The target is a bacterial HIT domain-containing protein, or part of one: MTRGHTLVIPKRHVASYFDLHEPEVNAIHKMLSMTKKNLEEQDKTVTGFNVGVNVGKDAGQSIFHVHVHLIPRRKGDMENPQGGVRGVIPSKRTY

The starting design is a 90-residue minibinder: DILFPDVDTGGATVVDLVITRFRRYVNVTFTFVVDGRDYPITLRRRRLSPLTDEILEPMHRAAVRRVLRVVAEGGPPTVTAEYDDDNPDQ

The two are predicted to dock like this:
């Protein structure tokens, strides 16, 4: 598990990110932004982020309550980071 | 599994749960809205076992006590406190 990995979880029990109301999306963005700033200030090795959600069983959602991931990235933490979130299906990361 | 706890907040509204995992601790932040102002209350837990509802429920209650104290005393709206599973009222 990556140091500083963060979950933002809205109060309302909603399974899909796409069923969030606009104020809930805005609050999540505010929490992500605050956490990003805090991580960057306390750990200068953090040089990037991935932001993502798993929506649906086939995308790996195991808890049907929205979990928004903020994943700090650091130089050299992955051999081939190019493609970023496309690497969720490793054989389709590059084209 | 992590579930958002549903506990009585005494009139404070929890907006989001934010969980940040570090090597030797986890920060759990409950953000309350009191009279239109945000109060992010962060509890630092030095156990890395999964945050089940049984663990999160007393953490939430501890955060409520903290926000009510901060509001009453006029302290800073952002608070970080150590959390001890064996003394949740501390």
């Amino acid at each position: 598990m990556t140091r500083g990995h963060t979950l933002v979880i809205p109060k309302r029990h909603v399974a899909s990110y796409f069923d969030l109301h606009e104020p809930e999306v805005n609050a999540i963005h505010k929490m992500l932004s605050m956490t990003k700033k805090n991580l960057e200030e306390q750990d200068k090795t953090v040089t990037g982020f991935n932001v993502g959600v798993n929506v649906g069983k086939d995308a790996g959602q195991s808890i049907f309550h929205v979990h928004v991931h903020l994943i700090p990235r650091r130089k050299g933490d992955m051999e081939n980071p190019q493609g970023g979130v496309r690497g969720v299906i490793p054989s389709k990361r590059t084209y | 599994d992590i579930l958002f706890p549903d506990v009585d907040t005494g009139g404070a509204t929890v907006v989001d749960l934010v969980i940040t995992r570090f090597r030797r601790y986890v920060n759990v932040t409950f953000t309350f809205v009191v009279d239109g102002r945000d109060y992010p209350i962060t509890l630092r837990r030095r156990r890395l076992s999964p945050l089940t509802d049984e663990i999160l429920e007393p953490m939430h209650r501890a955060a409520v006590r903290r926000v009510l104290r901060v509001v009453a005393e006029g302290g800073p709206p952002t608070v970080t406190a150590e959390y001890d599973d064996d003394n949740p009222d501390q």

The site centers on a target strand running from Gly4 to Pro10. The binder's first strand lies alongside it, with binder Val15, Leu17, Ile19 and Arg21 forming backbone hydrogen bonds to target Lys11, Ile9, Leu7, and both Gly4 and His5, respectively. Other binder side chains reach the target's helical residues Lys30, Met31, Leu39 and Gln42. Every verdict on binding, like every structure here, comes from computation rather than measurement.

Is the F4E/V15K variant predicted to retain less affinity for the target than the starting design?

Yes, it is predicted to retain far less. Binder Phe4, in a loop, originally rests against target Lys11, and binder Val15 pairs with that lysine's backbone. The variant cannot be placed reliably on the target. Losing the aromatic ring or bringing a positive charge near the lysine could be responsible, but the two replacements are not separated.

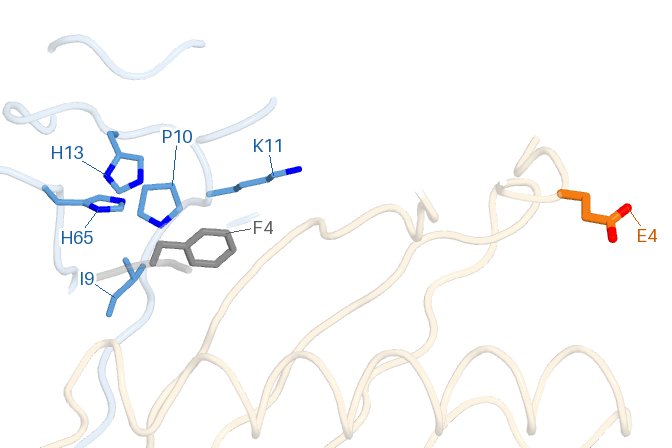
F4E laid onto the earlier design's pose near target Ile9, Lys11 and His13, with the old side chain gray, the new one orange and target residues blue. Only one of the repeated predictions is pictured each time, with dashes for its possible hydrogen bonds; some don't hold up in repeat predictions, and the text doesn't count them.

What does L17Y do to the predicted binding of the binder?

It impairs predicted binding. Binder Leu17 meets target Ile9 through both backbone hydrogen bonding and side-chain packing. With tyrosine, no dependable arrangement emerges. A longer, rigid ring with a polar tip probably fits against the isoleucine less well than leucine does.

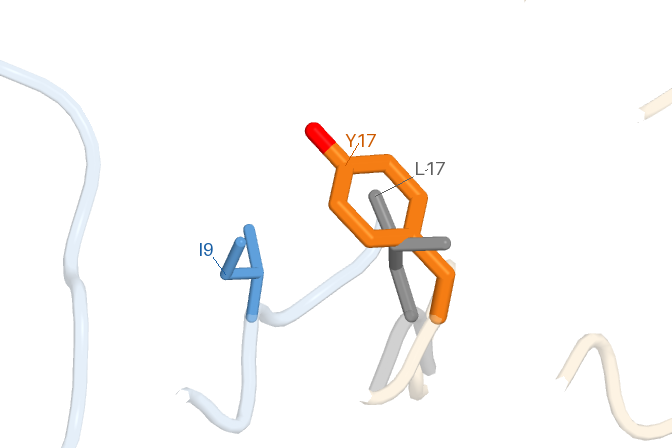
L17Y beside target Ile9.

After F22Q, is the binder expected to attach to the target better than before?

No, it is expected to attach far less well. Binder Phe22 sits in the loop just past the first strand and lies against target Gly4, Leu39 and Gln42. Glutamine's contacts are uncertain, but a flexible amide is likely a poor substitute for a broad nonpolar ring spanning strand and helix.

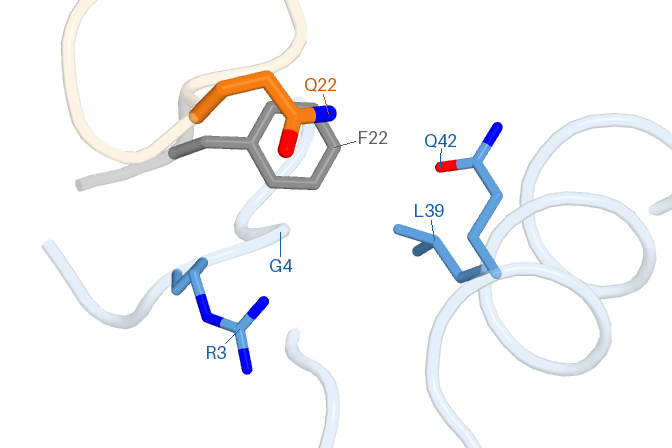
F22Q among target Arg3, Gly4, Leu39 and Gln42.

True or false: F22D strengthens predicted binding to the target?

False; predicted binding gets much weaker. The same ring is lost, and the complex is again poorly defined. Aspartate is short, and its charge would be costly to bury beside target Leu39. Since neutral glutamine also fares badly, the missing nonpolar surface is the likelier common cause.

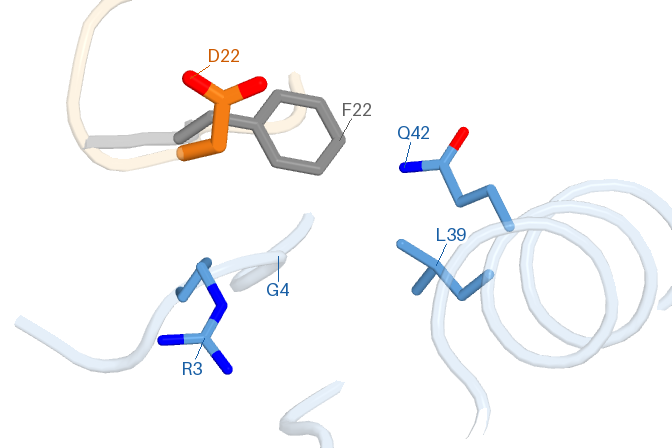
F22D laid onto the earlier design's pose, with target Gly4, Leu39 and Gln42.

What consequence does D38L have for modelled binding to the target?

Modelled binding becomes weaker. Asp38, on the binder's third strand, forms a salt bridge with target Lys30. Leucine has a similar branched shape but no charge, so it cannot keep that pairing. The variant's position is too uncertain to show whether it gains any packing in exchange.

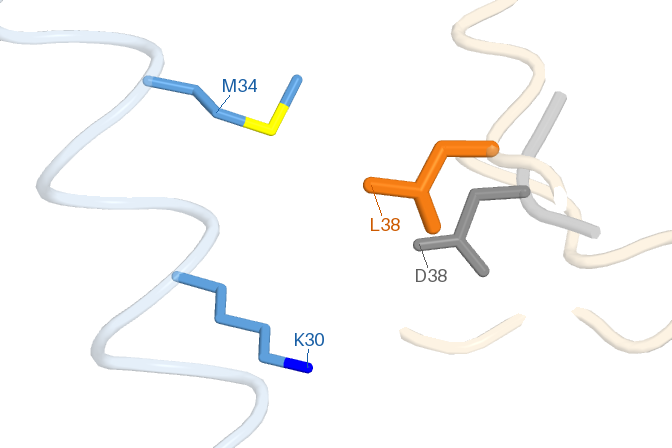
D38L near target Lys30 and Met34.

Is the V18L variant predicted to be better, worse, or the same as the best design so far for binding the target?

Far worse, by prediction. Binder Val18, in the middle of the pairing strand, nestles against target Val8 and Met31. Leucine is also nonpolar, yet leaves the binder without a clear placement. Shape may be the reason: valine is compact and branches at its first side-chain carbon, which suits a strand, while leucine reaches farther out.

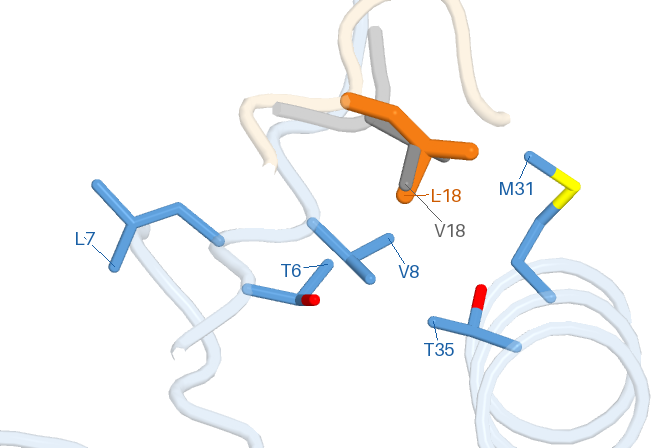
V18L with target Thr6, Val8, Met31 and Thr35.

Does the D38G variant retain less predicted affinity than the best design so far?

Yes, its predicted affinity is lower. Glycine removes the salt bridge to target Lys30, and no trustworthy set of new contacts is available. It may also loosen the binder's strand, but the setback with leucine as well suggests that the lost negative charge matters.

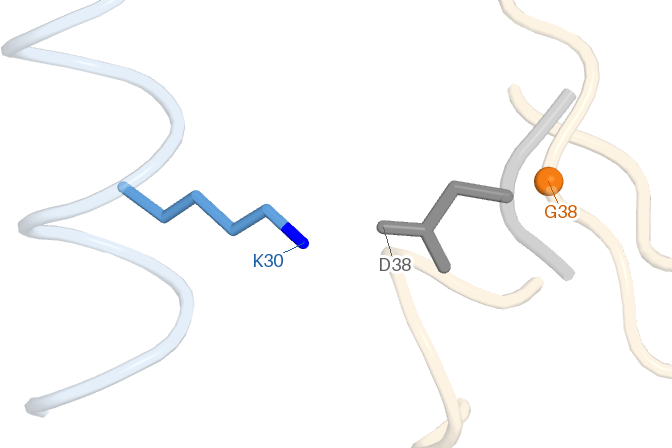
D38G beside target Lys30.

Can you explain what I19F does to computed binding?

It impairs computed binding severely. Binder Ile19 pairs with target Leu7 through the backbone, which phenylalanine could in principle also do, so that contact alone does not explain the result. The variant has no well-defined bound position, perhaps because the larger ring crowds the paired strands.

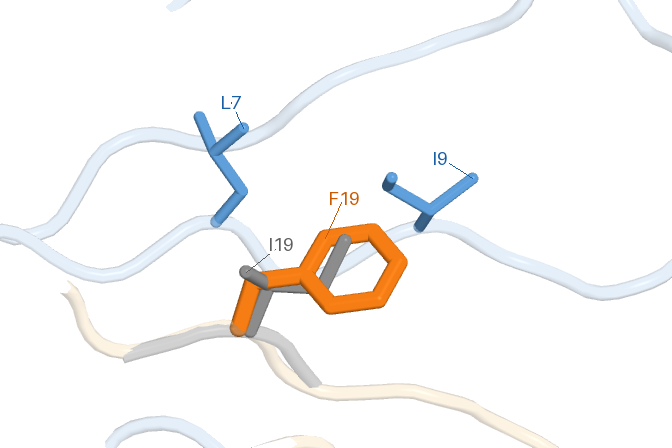
I19F laid onto the earlier design's pose, next to target Leu7 and Ile9.

Could you say whether, after L17V/D38T, the binder is predicted to attach better than before?

No, it is predicted to attach much less well. Valine shortens the side chain that meets target Ile9, and threonine removes the charge that pairs with target Lys30. Both residues generally suit strands, yet the complex becomes uncertain. Either loss could contribute, and their shares are unknown.

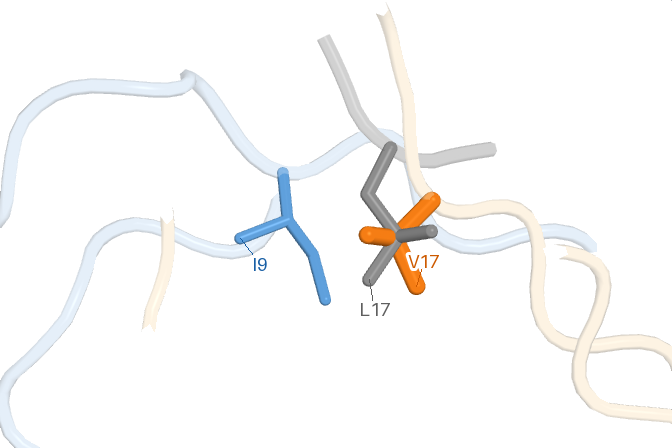
L17V beside target Ile9.

True or false: L17I/V18W strengthens modelled binding?

False; modelled binding gets far weaker. These neighboring binder positions originally cover target Ile9, Val8 and Met31, and the variant finds no convincing fit. Tryptophan may be too bulky where even leucine fares badly, although isoleucine at position 17 is not tested alone and may add to the loss.

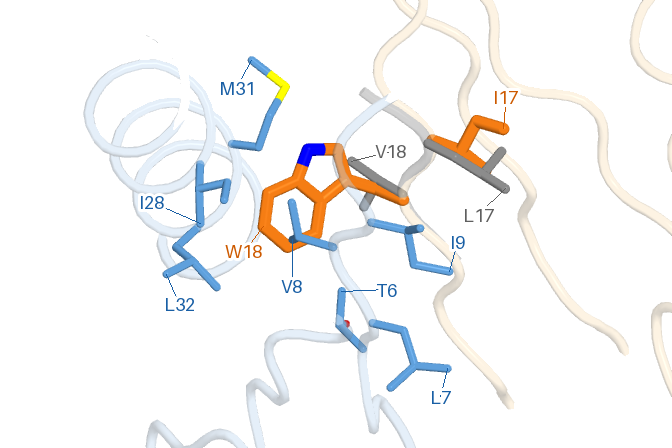
V18W and L17I laid onto the earlier design's pose, with target Val8, Ile9, Ile28, Met31 and Leu32.

What consequence does F4W/I19F have for predicted binding?

Predicted binding becomes much weaker. The design enlarges both the ring beside target Lys11 and the residue paired with target Leu7, and its own contacts cannot be assigned with confidence. I19F alone already causes a large drop, so little can be concluded about tryptophan at binder position 4.

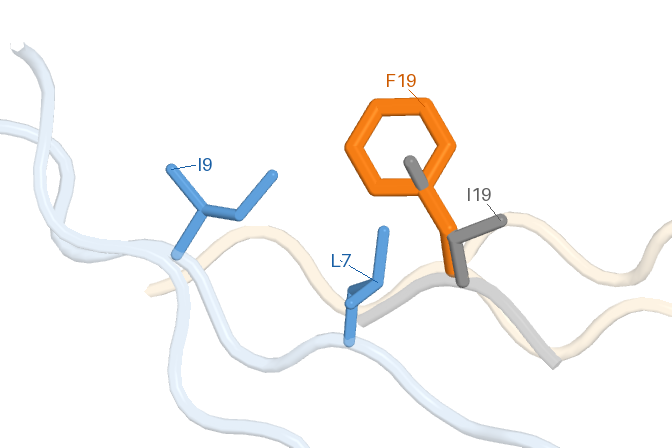
I19F near target Leu7 and Ile9.

Is the L17E variant expected to bind better, worse, or the same as the best design so far?

It is expected to bind far worse. Glutamate puts a charge where binder Leu17 offers a nonpolar surface to target Ile9, and the docking becomes unreliable. Together with tyrosine, this suggests that the position favors an aliphatic side chain of moderate size. The starting design remains the best design so far.

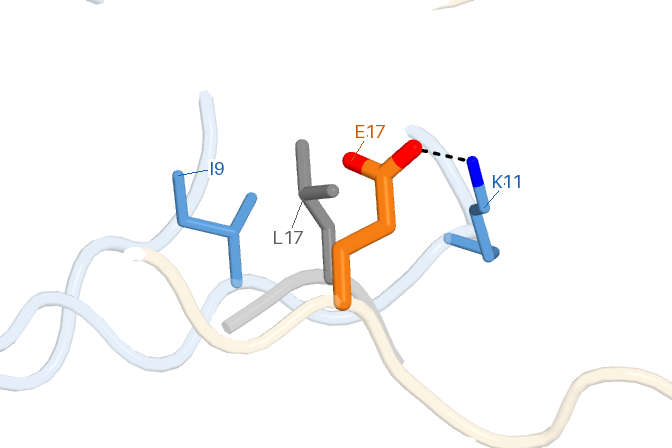
L17E with target Ile9 and Lys11.

Is the D16G variant predicted to retain less affinity than the best design so far?

No, it is predicted to hold far more. Binder Asp16, within the pairing strand, presses a charged side chain against nonpolar target Met31. Glycine only grazes target Ile9, Pro10, Lys11 and Met31. The gain therefore probably comes from removing an ill-suited group, which may let the strands settle together. D16G is carried forward.

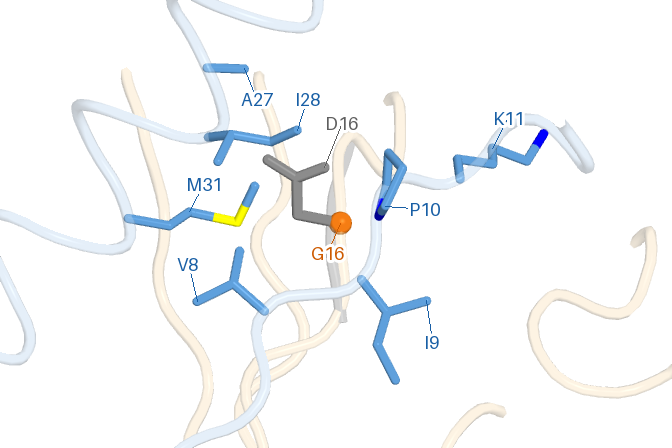
D16G among target Ile9, Pro10, Lys11 and Met31.

What does I2E/T31V do to the binder's predicted binding?

It enhances predicted binding. Thr31, on the binder's second strand, hardly reaches target Met31, whereas valine packs against it. Exchanging a hydroxyl for a methyl keeps the shape and offers methionine a nonpolar partner. Binder Ile2 touches target Ile9 in the starting design, but by now has no consistent contact, and neither does Glu2. The contacts point toward valine without isolating its effect. Both replacements join D16G.

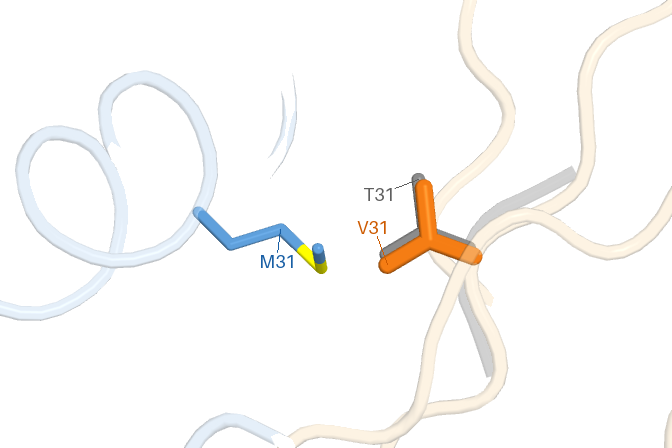
T31V beside target Met31.

After V14P, is the binder modelled as attaching better than before?

Yes, it is modelled as attaching better. Binder Val14, early in the first strand, leans on target Lys11, while Pro14 accepts a hydrogen bond from that residue through its backbone. The binder's opening loop also rearranges. Its Asp1 gains backbone pairing with target His13, and its Glu2 gains packing and a salt bridge with target Lys11. Meanwhile, binder Leu3 leaves target Ile9, and binder Phe4 leaves target Pro10 and Lys11. Proline's restricted backbone may favor this arrangement. V14P is kept.

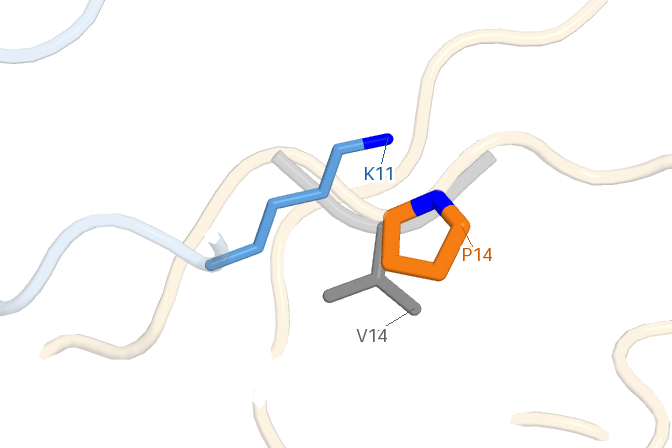
V14P next to target Lys11.

True or false: V18Q/R21H strengthens computed binding?

False; computed binding gets weaker. Binder Gln18 still touches target Val8 and Met31 and adds a hydrogen bond to target Thr35. Binder His21 keeps arginine's backbone pairing and its contact with target Met1, adding packing against target Leu7 and a hydrogen bond to the backbone of target His5. These additions do not explain the decline. Burying glutamine's amide may cost more than the new bonds repay, though neither replacement is tested alone.

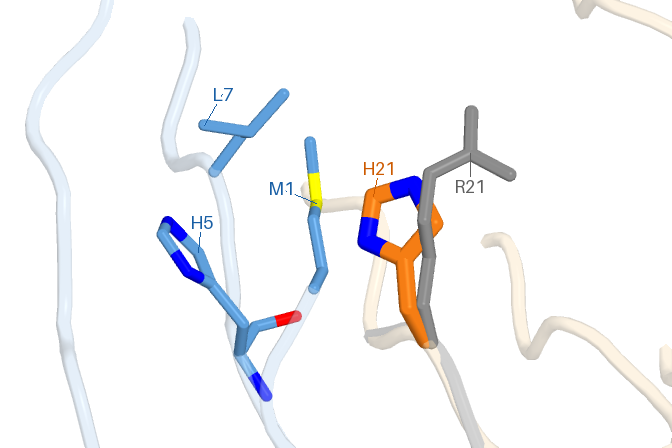
R21H with target Met1, His5 and Leu7.

What consequence does D1Q/R21S have for predicted binding?

Essentially none; predicted binding is about the same. Binder Gln1 keeps aspartate's backbone bond and packing with target His13. Binder Ser21 gives up contact with target Met1 but still pairs with target Gly4 and His5. Both positions appear to work mainly through their backbones. The replacements are not carried forward.

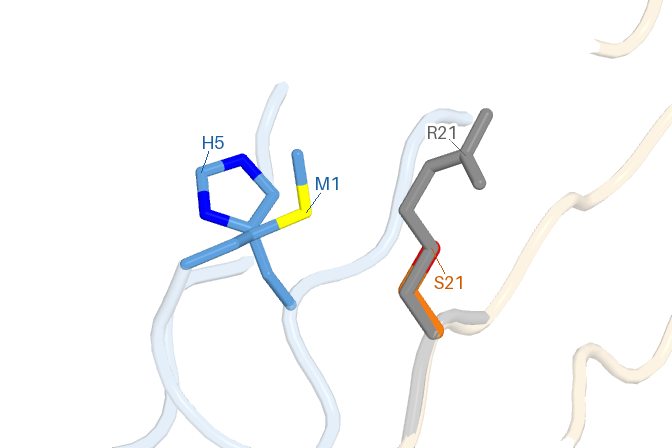
R21S near target Met1 and His5.

Is the T20N variant better, worse, or the same as the best design so far in predicted binding?

Far worse, by prediction. Binder Thr20 hydrogen-bonds to target Thr6 and fits against target Gly4. Asparagine keeps a hydrogen bond but loses the packing. New contacts elsewhere, from binder Leu3 to target His13 and binder Pro14 to target Lys11, do not compensate. Threonine's methyl group and strand-favoring branch probably matter alongside its hydroxyl.

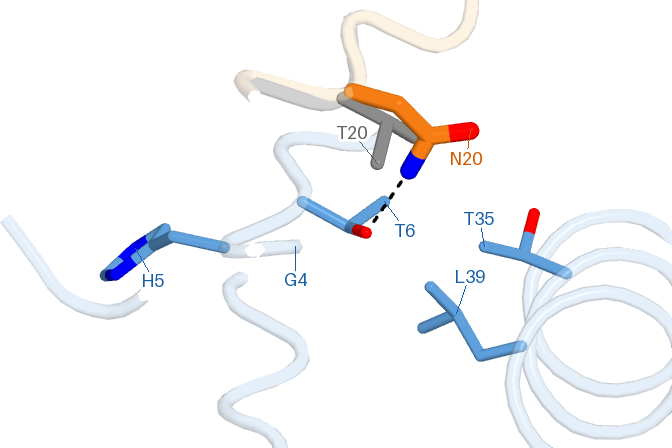
T20N among target Gly4, Thr6, Thr35 and Leu39.

Is the R21V variant expected to retain less affinity than the best design so far?

No, it is expected to retain about the same. Like arginine, binder Val21 touches target Met1 and pairs with the backbones of target Gly4 and His5. A long, positively charged side chain thus seems unnecessary here. The replacement is not adopted.

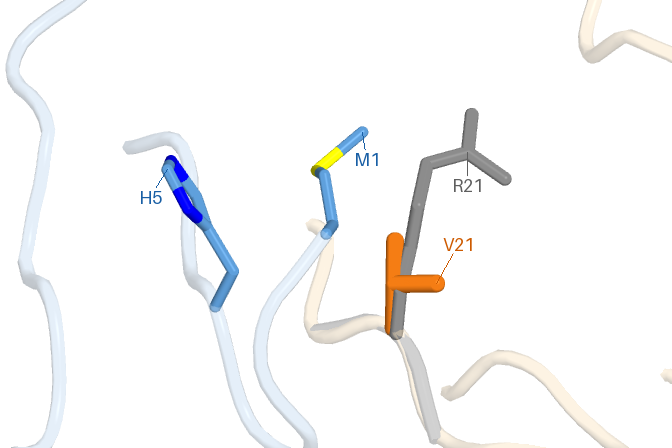
R21V beside target Met1 and His5.

The best design overall carries I2E/V14P/D16G/T31V and is predicted to bind far better than the start, with a confidently modelled interface: DELFPDVDTGGATPVGLVITRFRRYVNVTFVFVVDGRDYPITLRRRRLSPLTDEILEPMHRAAVRRVLRVVAEGGPPTVTAEYDDDNPDQ

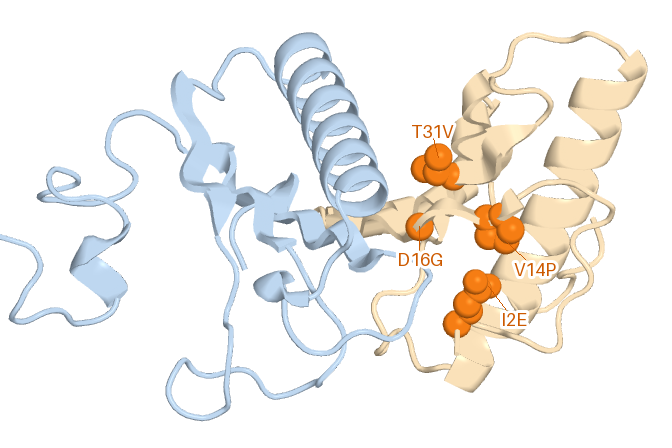
The whole final complex, with the target pale blue, the binder pale orange and the side chains that differ from the start as orange spheres.

The predictions favor a binder that extends the target's sheet, pairing through the backbones of binder positions 15, 17, 19 and 21. Along that strand, they favor leucine at 17 against target Ile9, compact valine at 18 against target Val8 and Met31, isoleucine over phenylalanine at 19, and threonine at 20 for target Gly4 and Thr6. Position 21 is more tolerant. Just beyond it, binder Phe22 supplies a nonpolar ring for target Gly4, Leu39 and Gln42.

Facing the target's helix, the favored design has glycine at 16 and valine at 31 near target Met31, Pro40 against target Met34, and a negative charge at 38 for target Lys30. At the target's loop, binder Pro14, Glu2 and Leu3 gather around target Lys11, while the backbone of binder position 1 pairs with target His13.

The predictions disfavor aspartate at binder position 16, glutamate or tyrosine at 17, larger side chains at 18 and 19, asparagine at 20, polar substitutes for the ring at 22, and loss of the charge at 38.